Researcher: The target is a TusA family sulfurtransferase from a Candidatus Heimdallarchaeota archaeon: MSNESSEVIGIVIDMTDKECPAVLFELKVSMAKIKVGEILKLITNRPKSQKNIPKWCLNNNHELFLMDSSNGKYIFYIKRKH

The starting binder is a nanobody: QVQLQESGGGLVQAGGSLRLSCAASGSISDSYAMGWYRQAPGKEREFVAAIKRDDSTLYADSVKGRFTISRDNAKNTVYLQMNSLKPEDTAVYYCAVIESGVGAQPYWGQGTQVTVSS

Numbering each chain sequentially, where does the binder sit?

Modeller: It lies along the target strand carrying Glu63, Phe65 and Leu66. CDR2 reaches the target's N-terminal loop and a hydrophobic patch of Ile9, Phe65 and Tyr77, while CDR3 meets a helix at target Lys51. All structures and outcomes here are model predictions, so experiments could disagree.

Researcher: What happens with binder alanine 50 to arginine and threonine 57 to leucine?

Modeller: The variant is less likely to bind, by the model. In CDR2, Ala50 grazes target Leu66 and Thr57 forms a backbone hydrogen bond with target Glu7. No reliable pose emerges after the change, perhaps because a long, charged arginine suits that hydrophobic spot poorly.

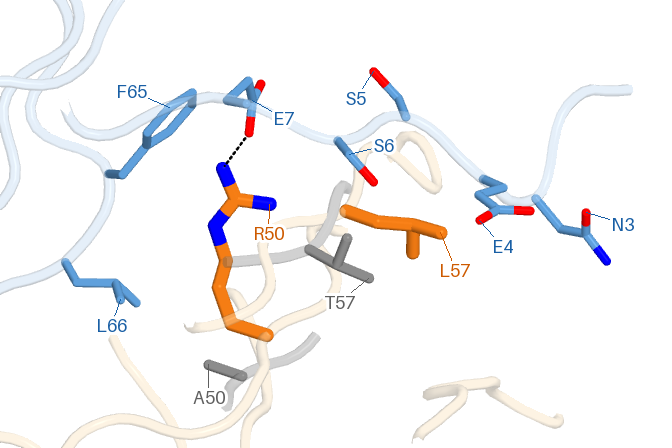
Threonine 57 to leucine and alanine 50 to arginine, with old side chains gray, new ones orange, and target residues, including Glu7 and Leu66, blue. The close-ups each come from a single predicted structure, whose polar contacts are dashed; only those that persist from model to model count as bonds in the text.

Researcher: And valine 102 to serine with glutamine 105 to threonine, in CDR3?

Modeller: Predicted binding is essentially unchanged. Val102 rests against target Lys51, whereas serine only brushes target Met67, and threonine gives up Gln105's faint contact with target Ser69. Neither original contact seems essential, and the starting design remains the current lead.

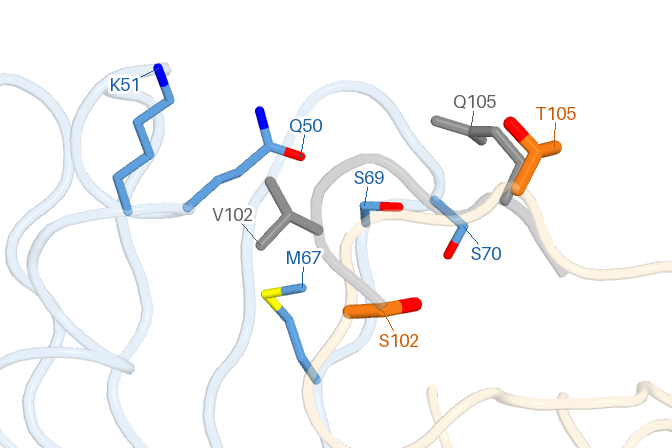
Valine 102 to serine and glutamine 105 to threonine, near target Lys51, Met67 and Ser69.

Researcher: What about serine 31 to asparagine and isoleucine 98 to glutamine?

Modeller: The model rates this variant more likely to bind, and it becomes the current lead. Position 31, in CDR1, makes no lasting contact either way. In CDR3, Ile98 leans on target Leu66, while glutamine only skims it and Met67. These contacts don't explain the gain.

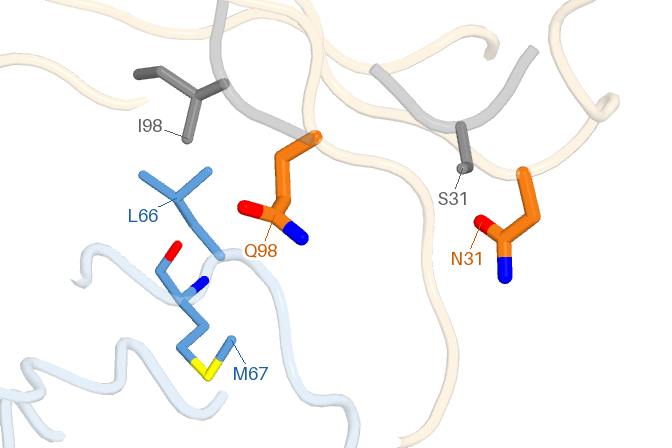
Isoleucine 98 to glutamine and serine 31 to asparagine, with target Leu66 and Met67.

Researcher: Lysine 52 to glutamine, with valine 102 to glycine?

Modeller: Binding becomes less likely, by the model. In the current lead, CDR2's Lys52 forms a salt bridge with target Glu63 and lies against Phe65. The variant's pose is uncertain, but neutral glutamine cannot form that bridge, and glycine has no side chain to offer target Lys51.

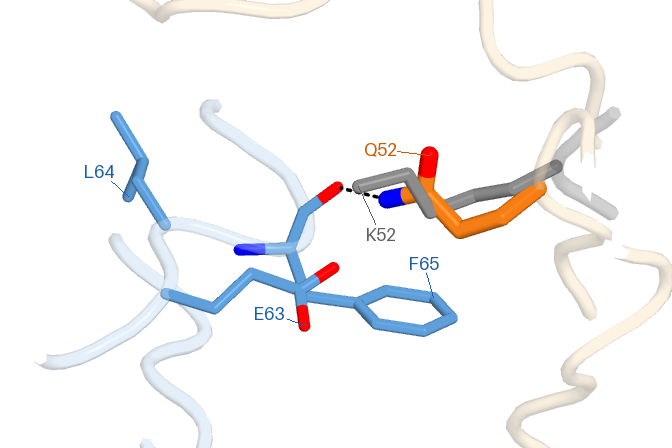
Lysine 52 to glutamine, beside target Glu63, Leu64 and Phe65.

Researcher: How do alanine 33 to leucine and lysine 52 to tryptophan fare?

Modeller: They make binding much less likely, by the model, which cannot place the variant confidently. Tryptophan removes the charge facing target Glu63, and leucine adds bulk where CDR1's Ala33 just reaches target Phe65 and Leu66. Crowding may compound the lost charge.

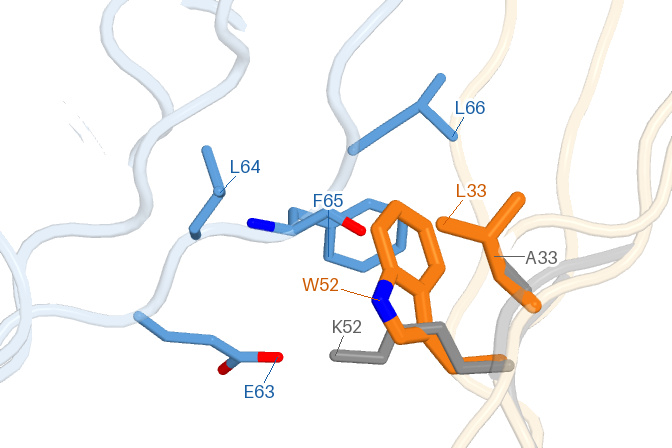
Lysine 52 to tryptophan and alanine 33 to leucine, overlaid on the current lead's pose near target Glu63, Phe65 and Leu66.

Researcher: Take aspartate 55 to glycine with glutamine 98 to leucine.

Modeller: The predicted chance of binding falls. Gly55, in CDR2, hydrogen bonds through its backbone to target Ser5, which aspartate only grazes, and Leu98 sits more firmly on target Leu66 than glutamine does. Binder Tyr37 gains a hydrogen bond to target Asp68, while binder Trp108 leaves target Ser70. The added contacts leave the decline unexplained.

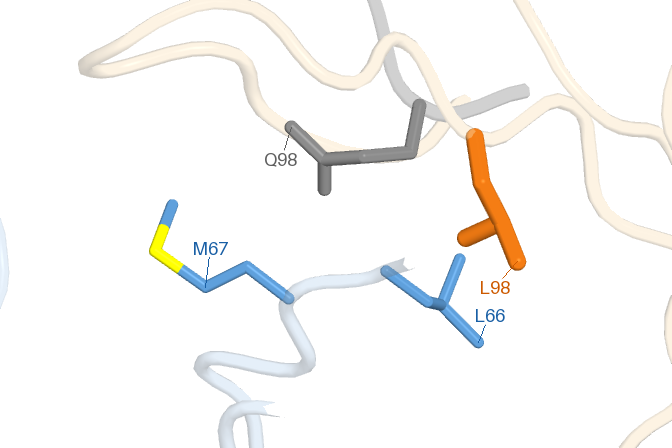
Glutamine 98 to leucine, next to target Leu66 and Met67.

Researcher: Serine 56 to methionine and proline 106 to leucine?

Modeller: By the model, this pair is far less likely to bind, and its pose is unresolved. Ser56 in CDR2 normally nestles against target Phe65, and Pro106 in CDR3 lightly contacts target Ser69. Methionine may be too long, or losing proline's rigidity may unsettle CDR3.

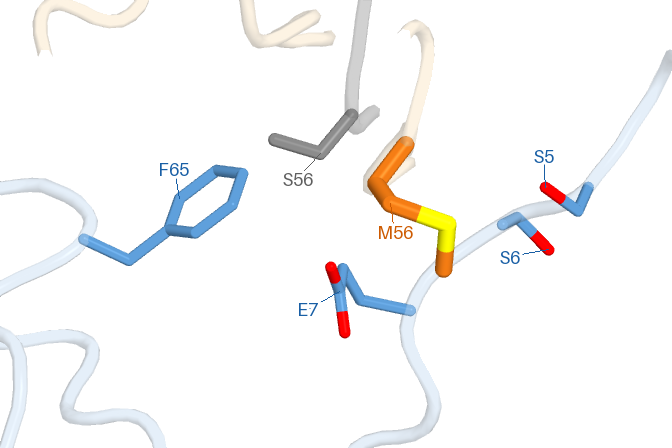
Serine 56 to methionine, near target Ser5, Glu7 and Phe65.

Researcher: What of alanine 50 to phenylalanine with leucine 58 to methionine?

Modeller: That variant is less likely to bind, by the model, and has no dependable pose. Binder Leu58, in CDR2, fits against target Ile9, Phe65 and Tyr77. Flexible methionine may fill that patch less well, though the ring at 50, beside target Leu66, could also be responsible.

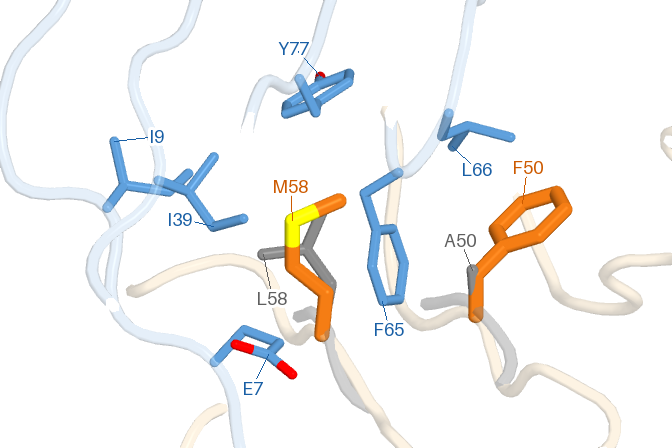
Leucine 58 to methionine and alanine 50 to phenylalanine, with target Ile9, Phe65, Leu66 and Tyr77.

Researcher: And alanine 50 to phenylalanine with aspartate 55 to asparagine and serine 56 to proline?

Modeller: The model again finds binding less likely. Phe50 presses on target Leu66 and Asn55's backbone hydrogen bonds to target Ser5, both closer contacts than before. Pro56, however, only brushes target Ser5, Glu7 and Phe65. Loosening serine's contact with that ring may outweigh the additions.

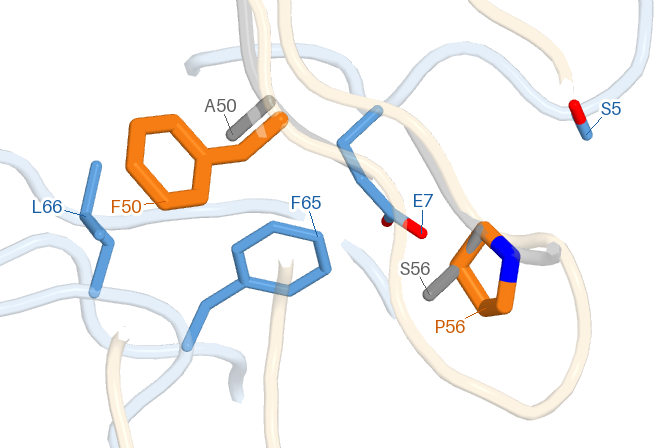
Serine 56 to proline and alanine 50 to phenylalanine, near target Ser5, Glu7, Phe65 and Leu66.

Researcher: Leucine 58 to tyrosine, plus tyrosine 59 to aspartate?

Modeller: The modelled likelihood of binding drops sharply, leaving no trustworthy pose. Tyrosine may be too large for binder Leu58's place on the hydrophobic patch. Aspartate removes the Tyr59 ring that rests on target Ser6 and adds negative charge near an acidic loop.

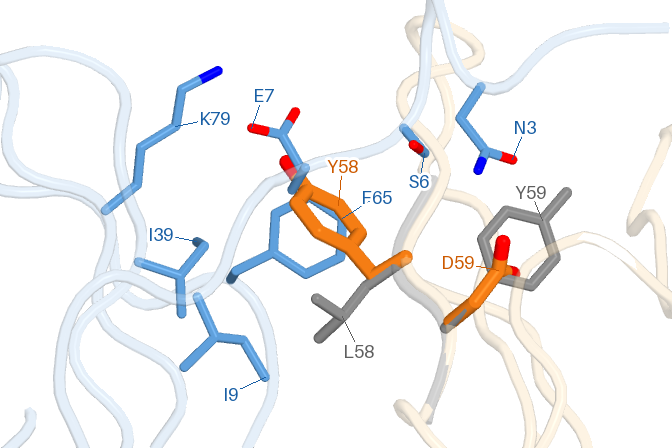
Leucine 58 to tyrosine and tyrosine 59 to aspartate, overlaid on the current lead's pose near target Ser6, Ile9 and Phe65.

Researcher: How about alanine 33 to threonine and serine 100 to isoleucine?

Modeller: Binding is more likely, by the model, so this becomes the current lead. Thr33 turns a glancing contact into packing against target Phe65 and a hydrogen bond to its backbone, something leucine's side chain cannot supply. In CDR3, Ile100 reaches target Leu64, where serine has no stable partner. Binder Lys52 and Gln98 also settle against target Glu63 and Met67, though binder Ser56 and Trp108 lose their packing. Either substitution could be driving the gain.

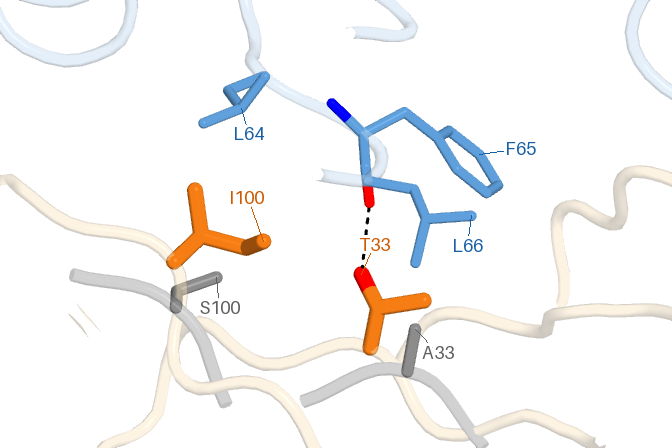
Alanine 33 to threonine and serine 100 to isoleucine, along target Leu64, Phe65 and Leu66.

Researcher: Lysine 52 to arginine, with leucine 58 to asparagine?

Modeller: The model judges this much less likely to bind and settles on no pose. Arginine keeps the charge facing target Glu63 but changes its shape, while asparagine puts a polar amide against the hydrophobic patch. Retaining the charge is evidently not enough here.

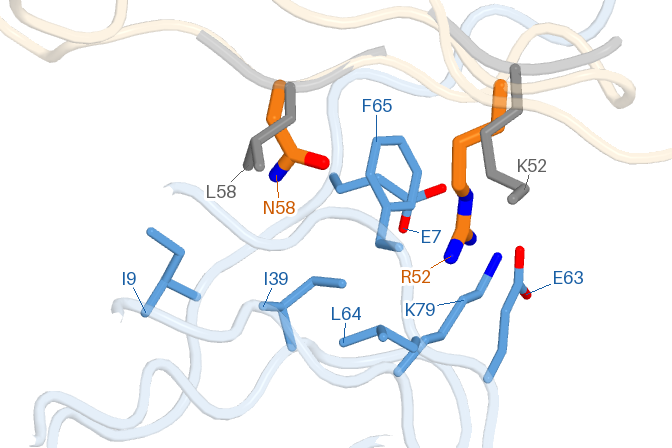
Leucine 58 to asparagine and lysine 52 to arginine, overlaid on the current lead's pose near target Ile9, Glu63 and Phe65.

Researcher: Leucine 58 to aspartate and alanine 104 to serine?

Modeller: Predicted binding suffers heavily, and the placement is uncertain. Ala104 in CDR3 only skims target Met67, so I suspect the aspartate, since burying a charge against target Ile9, Phe65 and Tyr77 should be costly.

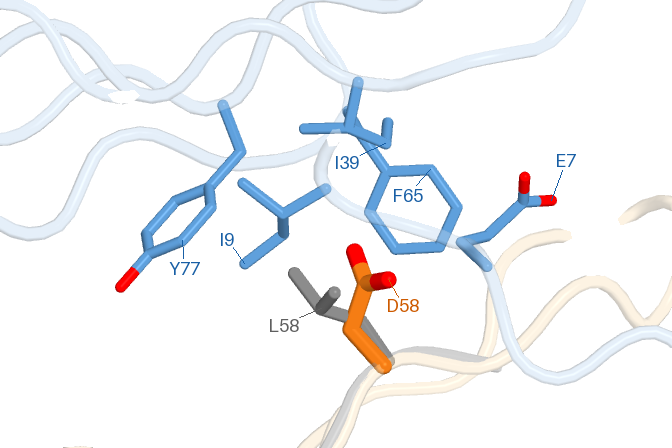
Leucine 58 to aspartate, overlaid on the current lead's pose near target Ile9, Phe65 and Tyr77.

Researcher: What about leucine 58 to valine with isoleucine 100 to lysine?

Modeller: This is far less likely to bind too, by the model, with no clear pose. Valine is hydrophobic but may be too short to span the patch, and lysine puts a charge where isoleucine meets target Leu64.

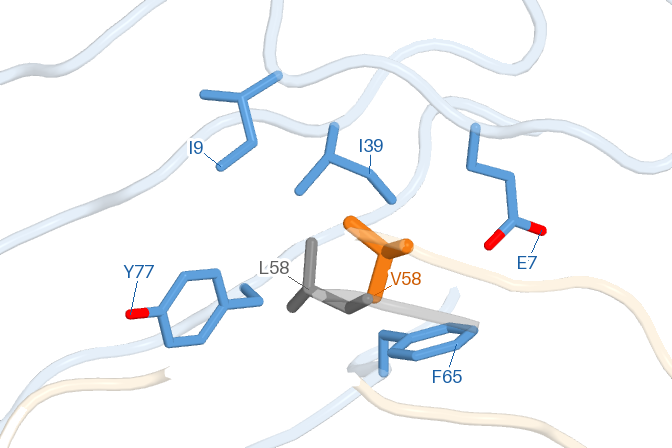
Leucine 58 to valine, facing target Ile9, Phe65 and Tyr77.

Researcher: Tyrosine 32 to asparagine, threonine 57 to alanine and alanine 104 to valine?

Modeller: Together they make binding much more likely, by the model, and the variant becomes the current lead. Position 32, in CDR1, has no regular target contact before or after. Ala57 drops threonine's side-chain hydrogen bond to target Ser5 but keeps the backbone bonds to Ser5 and Glu7. Val104 lies against target Met67, which alanine hardly reaches, plausibly burying more hydrophobic surface.

Binder Lys52 gains a hydrogen bond to target Leu64's backbone and binder Ser56 returns to target Phe65. Binder Arg45 and Gln105 lose hydrogen bonds, and Gln98 its packing on target Met67. No single substitution can take the credit.

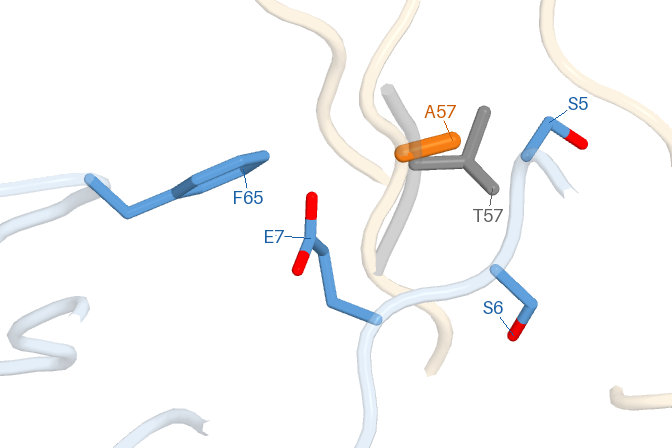
Threonine 57 to alanine, beside target Ser5, Ser6 and Glu7.

Researcher: And alanine 57 to threonine with glutamine 98 to phenylalanine?

Modeller: The model makes this much less likely to bind. Thr57 still bonds to target Ser5 and Glu7, though to Ser5 only through its side chain. Phe98 trades glutamine's hydrogen bond to target Met67's backbone for packing on Leu66. Binder Thr33, Ala50 and Lys52 all lose packing along the strand, suggesting a shifted fit.

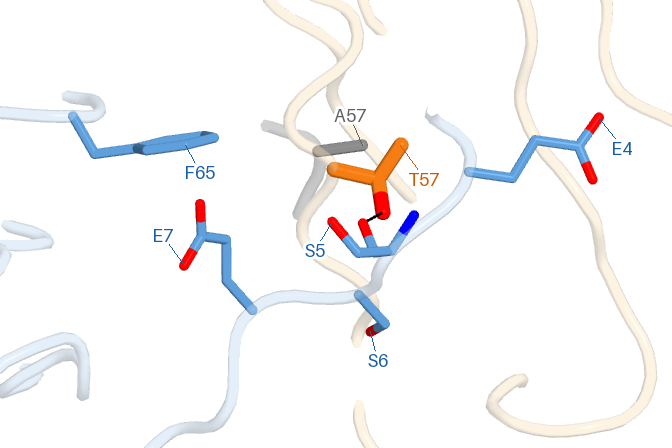
Alanine 57 to threonine, near target Ser5, Glu7 and Phe65.

Researcher: Alanine 50 to valine with valine 102 to tryptophan?

Modeller: Binding is far less likely, by the model. Val50 extends alanine's contact with target Leu66 to Phe65, and Trp102 meets target Lys51 and Lys55 instead of valine's present partner, target Leu58. Binder Thr33 loses both its hydrogen bond and its packing, and binder Lys52 its packing on target Glu63. The extra bulk may lever the binder off the strand.

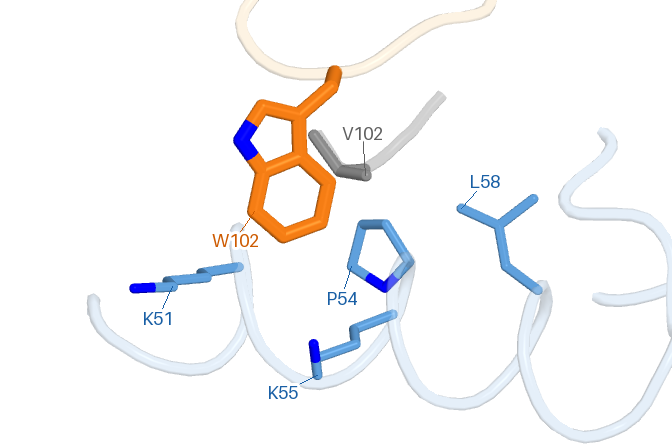
Valine 102 to tryptophan, against target Lys51, Pro54, Lys55 and Leu58.

Researcher: Which design comes out best overall?

Modeller: The current lead, which has a confidently predicted interface and is much more likely to bind than the start, by the model. It carries Asn31, Asn32, Thr33, Ala57, Gln98, Ile100 and Val104: QVQLQESGGGLVQAGGSLRLSCAASGSISDNNTMGWYRQAPGKEREFVAAIKRDDSALYADSVKGRFTISRDNAKNTVYLQMNSLKPEDTAVYYCAVQEIGVGVQPYWGQGTQVTVSS

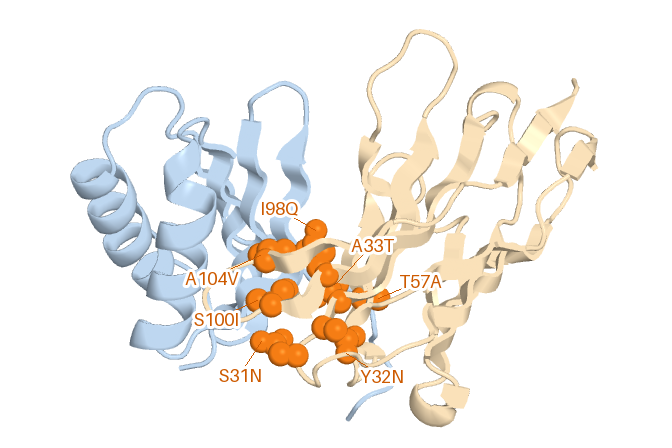
The final complex, with the target pale blue, the binder pale orange and side chains that differ from the start as orange spheres.

Researcher: So what does this target want from a binder?

Modeller: The predictions favor leucine at binder position 58 against target Ile9, Phe65 and Tyr77, and lysine at 52 against target Glu63. They favor compact polar side chains that bond to the target strand's backbone, Thr33 to Phe65 and Gln98 to Met67, alongside hydrophobic Ile100 and Val104 on target Leu64 and Met67. Binder positions 50, 56 and 57 do best small, with 57 pairing through its backbone to the target's N-terminal loop.

They disfavor replacing binder Leu58 or Lys52, bulk at 50 or 102, and hydrophobic side chains at 98. Since substitutions always come in groups, these preferences are inferences, but extra contacts alone do not make a design more likely to bind in the model.